# Fitting a nanobody to a CdiI immunity protein

How do you cover exposed hydrocarbon when it is interspersed with lysines and glutamates that are costly to strip of water? That was the problem posed by a largely helical site on this target, a bacterial CdiI immunity protein domain-containing protein.

Target: MINSFESNFPQMYQFLGAWFSDLDYEDLTYKEVVKNYKKAAKSQEIDLLKLEFKEILTKKTIDYKYISHLSNIYFEDETDLLKWLNEIFVYLEKE

Starting nanobody: EVQLVESGGGVVQPGGSLRLSCVASRIDISDDLMAWYRQTPGNQRDWLATIFPQDIIVYADSVKGRFTVSRDNAKNTVYLQMNSLRPEDTALYYCRDLIRDYWGQGTLVTVSS

Modelled complex:
Amino acid sequence: MINSFESNFPQMYQFLGAWFSDLDYEDLTYKEVVKNYKKAAKSQEIDLLKLEFKEILTKKTIDYKYISHLSNIYFEDETDLLKWLNEIFVYLEKE
Amino acid sequence: EVQLVESGGGVVQPGGSLRLSCVASRIDISDDLMAWYRQTPGNQRDWLATIFPQDIIVYADSVKGRFTVSRDNAKNTVYLQMNSLRPEDTALYYCRDLIRDYWGQGTLVTVSS
Repeated sequence: MINSFESNFPQMYQFLGAWFSDLDYEDLTYKEVVKNYKKAAKSQEIDLLKLEFKEILTKKTIDYKYISHLSNIYFEDETDLLKWLNEIFVYLEKE
Repeated sequence: EVQLVESGGGVVQPGGSLRLSCVASRIDISDDLMAWYRQTPGNQRDWLATIFPQDIIVYADSVKGRFTVSRDNAKNTVYLQMNSLRPEDTALYYCRDLIRDYWGQGTLVTVSS
């Protein structure tokens, strides 16, 4: 399962693991984290991440516990994860 | 060709209500990831709400409690019910199929005293 996620969603895997896992130490909002990601990432990487977001948001089942572990963010259930993912996607699409 | 067509816009007084429709042709939007946006002149399109497969719905804070999204798969239609309208809600309103990345042409809502 872990190999399957990283293989299928490499941009999402890196995004969640690299940019959110240490938030407890930085006092940043999620909007600010996404803004910082967009400053650091190449435009091609951002475009690929957006495509992966769309695919994940349409899945029938998402392992929210795995995503919680990867991101170090507590999600109570799949609906909570979907709401968060949608919020992040909206921030990604802003200019 | 494939089209999303918004309708139901118009002129309404503050505090009023409108119901917008987004009808798809030549594609089946049942269980698609669909969203509503709005745009004022000179600004980016602002996200308002997303309806997920299985009818989970998420709203932007600015419209939460005032706007409601629903879907009628038999009519291949998504709705935006807008209540307690304010002058700040004046905009061109768009629906979007996020999977196919299609946009409608928009329907104009004007809220004026």

Every complex here was modelled and every outcome predicted, with nothing measured. Numbering runs sequentially along each chain rather than by an antibody scheme.

## R96→Y

In the binder's CDR3, R96 formed a salt bridge with target E93 but sat near the like charge of target K54. With tyrosine, predicted affinity decreased relative to the starting design. Y96 found no lasting contact, suggesting that the bridge outweighed the repulsion.

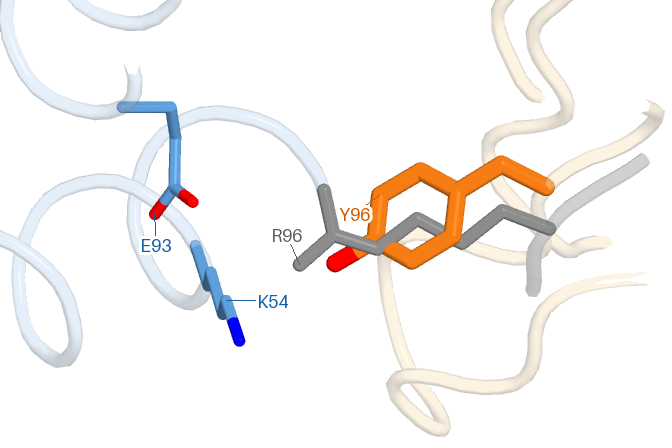
R96→Y beside target K54 and E93, with the old side chain gray, the new one orange and target residues blue. These views use one predicted model apiece and draw its polar contacts as dashes; the description keeps to bonds found in a majority of the models.

## L98→V

CDR3's L98 rested against target F89. Judged against the starting design, the valine variant's modelled hold was firmer, making it the current lead. V98 kept F89 and gained a backbone hydrogen bond to target K54, which binder I99 now also touched. The shorter side chain may have let the loop settle closer.

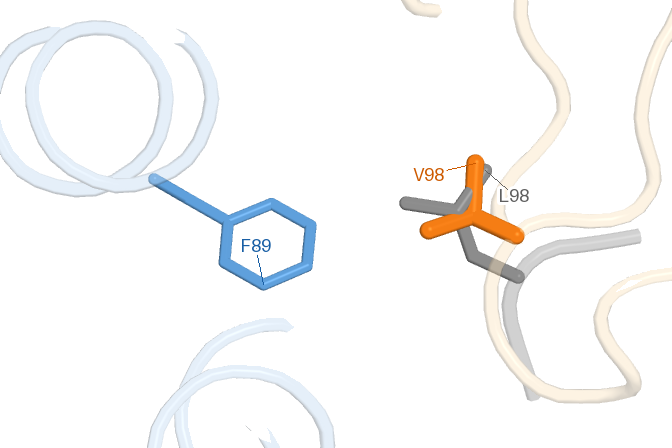
L98→V beside target F89.

## F52→Y

CDR2's F52 lay against target L57, L82 and N86. The prediction for tyrosine: far worse than the current lead. Y52 kept L82 and hydrogen-bonded to N86 but lost L57, and binder V98 lost its backbone bond. Accommodating the hydroxyl probably pulled the ring off its hydrophobic seat.

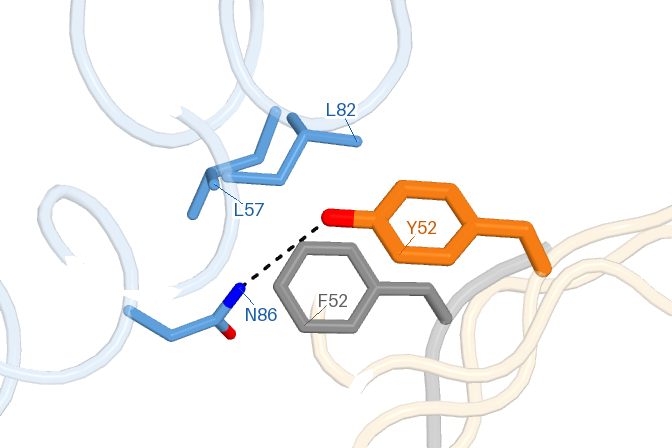
F52→Y among target L57, L82 and N86.

## T50→Q + I99→W

CDR2's T50 hydrogen-bonded to target N86, while CDR3's I99 touched target K54 and T58. Predicted affinity fell sharply relative to the current lead. The candidate could not be placed reliably. Added bulk may have spoiled the fit, but neither substitution could be blamed alone.

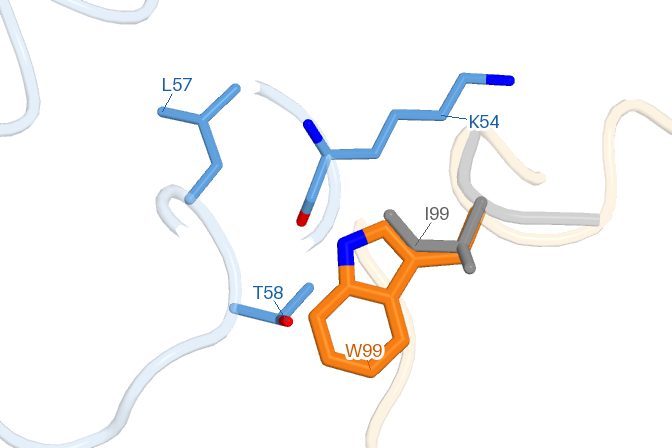
I99→W, overlaid on the earlier pose, near target K54, L57 and T58.

## Q54→R + I99→V

CDR2's Q54 only grazed target K59, K60 and L82, while binder I99 leaned on target K54 and T58. The modelled hold was firmer than the current lead's, and both substitutions were kept. Binder R54 bridged to target E78, lay along K60 and hydrogen-bonded to the K59 and K60 backbones, whereas V99 made little contact. Arginine looked the likelier contributor, though it was not introduced alone.

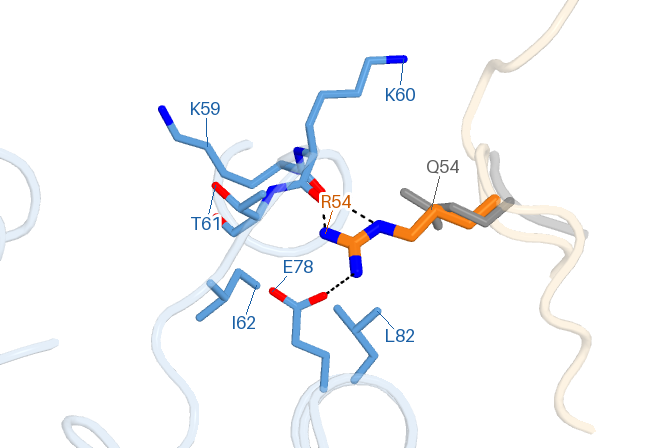
Q54→R near target K59, K60, E78 and L82.

## I56→Q + V98→N

CDR2's I56 skimmed target T79 and L82, and binder V98 engaged target F89 and K54. The computed call: far worse than the current lead. Q56 hydrogen-bonded to T79 and binder D31 paired with target K60, but N98 scarcely reached F89 or K54. Losing that nonpolar packing may have outweighed the gains, although the effects were not separated.

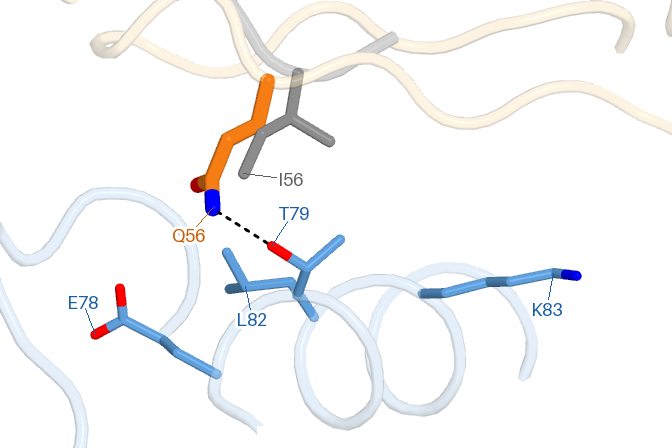
I56→Q near target T79 and L82.

## R54→G

Binder R54 engaged target E78 and the K59–K60 backbone. With glycine, predicted affinity roughly matched the current lead, which stayed. G54 had no persistent contact, so arginine's bonds were perhaps worth less than they looked, or glycine's backbone freedom compensated.

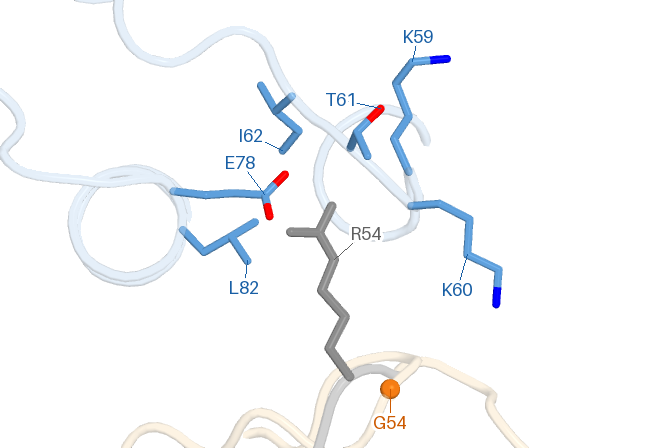
R54→G near target K59, K60 and E78.

## R54→L

Leucine next replaced the same arginine, the partner of target E78, K59 and K60. Against the current lead, the expected hold was looser. Like glycine, L54 made no stable contact, so contacts did not explain the difference. A greasy side chain may be unwelcome among these charges.

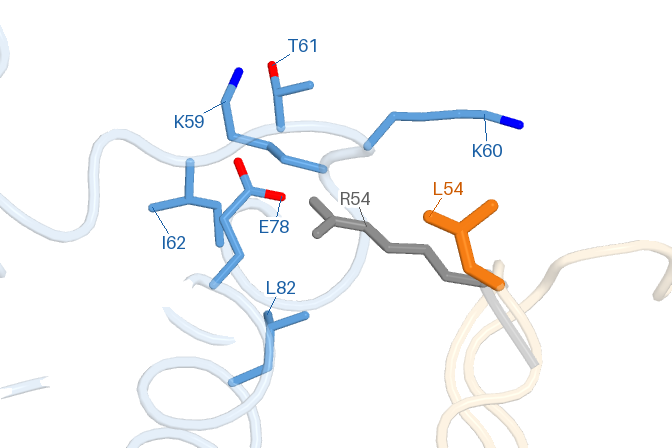
R54→L near target K59, K60 and E78.

## P53→Q + V98→L

CDR2's P53 sat on target T58, and binder V98 met target F89 and K54. The predicted call: worse than the current lead. Q53 made only glancing contact, and binder R54 no longer lay along target K60. L98 kept F89 but lost the backbone bond, although binder D101 bridged to target K54. This fitted the earlier preference for valine, leaving proline's share unresolved.

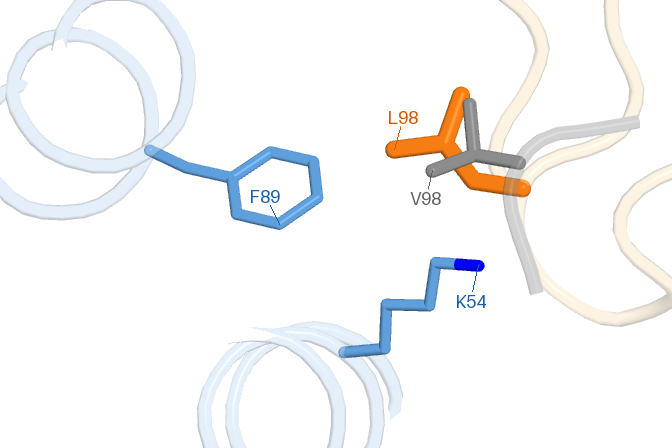
V98→L beside target K54 and F89.

## V58→N

CDR2's V58 pressed against target K83 and N86. With asparagine, predicted affinity increased over the current lead, and the substitution was carried forward. N58 still touched K83 and hydrogen-bonded to its backbone, as well as to target N86 and E87. Binder framework residue W47 also gained contact with E87. The amide probably satisfied polar groups that valine could only cover.

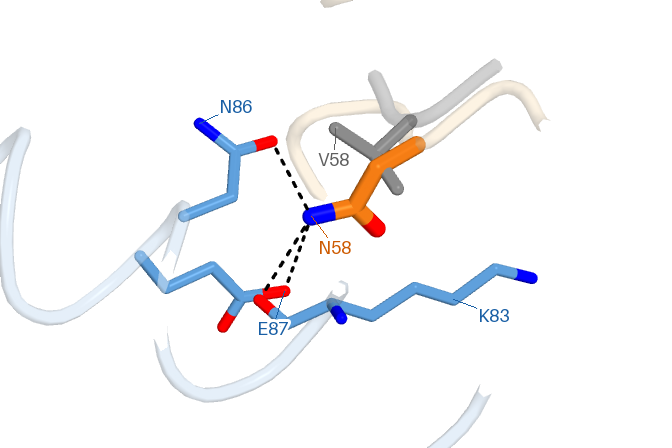
V58→N among target K83, N86 and E87.

## L33→A

CDR1's L33 nestled against target L57 and T58. Compared with the current lead, the alanine variant's modelled hold was far looser. No dependable binding geometry emerged, suggesting that leucine supplied an anchor that a methyl group could not.

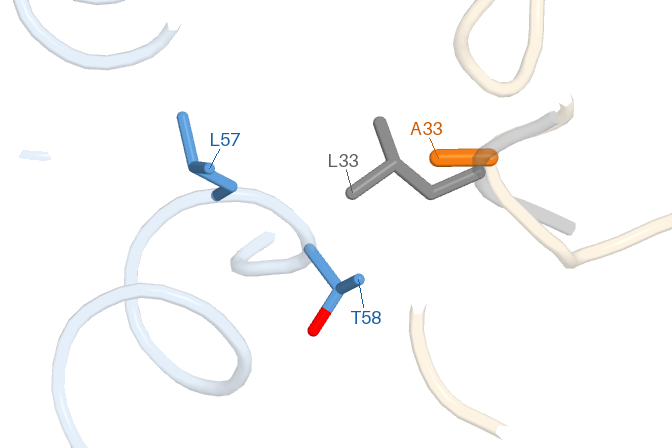
L33→A, overlaid on the earlier pose, beside target L57 and T58.

## R96→S

Binder R96 still paired with target E93, close to target K54. The prediction for serine: worse than the current lead. S96 had no regular partner. Both a small and a large neutral replacement had now fallen short, pointing to the salt bridge as the useful feature.

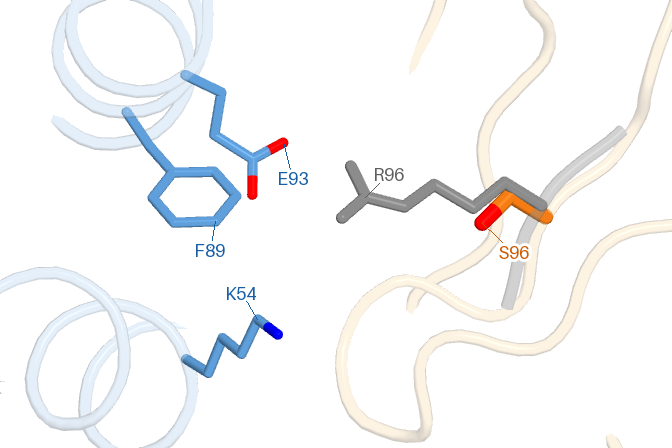
R96→S near target K54, F89 and E93.

## T50→I + F52→I

Binder T50 hydrogen-bonded to target N86, and binder F52 spanned target L57, L82 and N86. Computed affinity dropped far below the current lead's. I50 only brushed N86, I52 kept just the leucines, and binder W47 traded target E87 for N86. Losing the original grip on N86 was a plausible cause, but either substitution could have dominated.

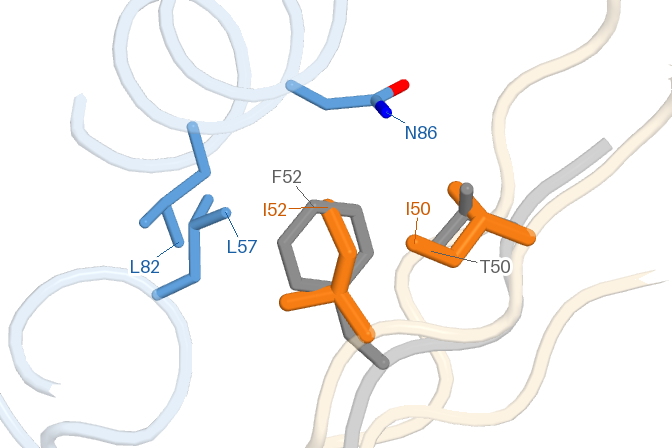
T50→I + F52→I against target L57, L82 and N86.

## R54→K

In the current lead, binder R54 bridged to target E78 and bonded to the target K60 backbone. With lysine, the predicted hold was neither appreciably firmer nor looser, so arginine stayed. Lysine reproduced both interactions, presumably because it offers similar reach and charge.

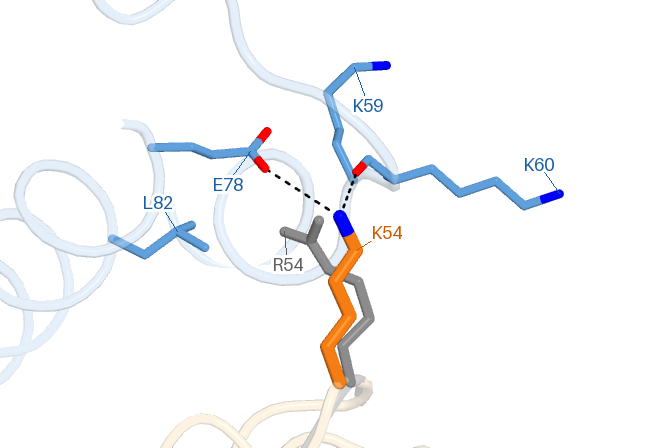
R54→K near target K60 and E78.

## N58→I

Binder N58 hydrogen-bonded to target K83, N86 and E87. The computed call on isoleucine: far worse than the current lead. I58 merely rested on K83, while binder W47 and T50 lost packing against E87 and N86, respectively. Binder K64 also came near the like-charged K83. As with valine, a hydrocarbon seemed poorly matched to this polar patch.

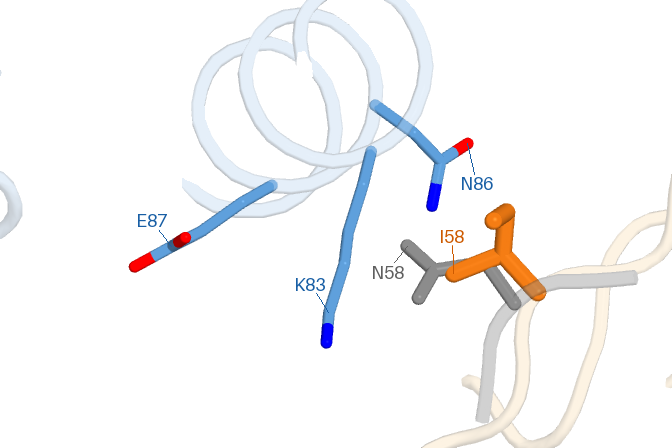
N58→I among target K83, N86 and E87.

## R54→T

Threonine replaced the binder arginine that reached target E78 and K60. Predicted affinity decreased relative to the current lead. T54 made no sustained contact, though binder I56 settled against target T79. Lost charge alone could not explain this, given glycine's result, so branching may have constrained the loop.

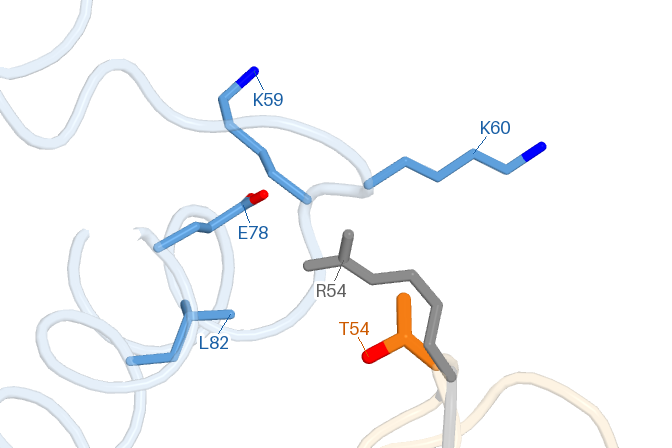
R54→T near target K60 and E78.

## The best design and what the target wants

The best design carried Q54→R + V58→N + L98→V + I99→V. It was predicted to bind far better than the start, with a confidently modelled interface.

Final nanobody: EVQLVESGGGVVQPGGSLRLSCVASRIDISDDLMAWYRQTPGNQRDWLATIFPRDIINYADSVKGRFTVSRDNAKNTVYLQMNSLRPEDTALYYCRDVVRDYWGQGTLVTVSS

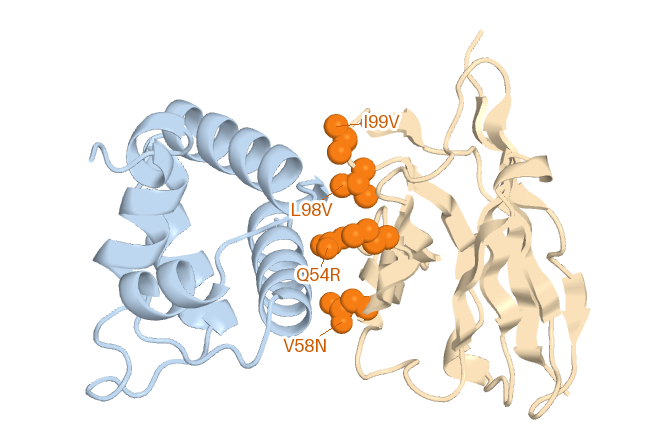
The final complex, with the target pale blue, the binder pale orange and the substituted side chains as orange spheres.

The predictions favored hydrophobic anchors around target L57, namely binder L33 and F52. They preferred compact valine to leucine at binder position 98 against target F89, although its backbone bond did not persist in the final model. Around target N86 they favored small hydrogen-bonding side chains: binder N58 and, less directly tested, T50.

Binder R96 was worth keeping opposite target E93 despite the nearby lysine. Binder position 54 was more permissive, accepting arginine, lysine or glycine, but doing worse with leucine or threonine.

The models argued against trimming binder L33, adding a hydroxyl to F52 or putting hydrocarbon at position 58. New hydrogen bonds tended to accompany improvement when the hydrophobic anchors stayed seated, and did not rescue candidates that disturbed them.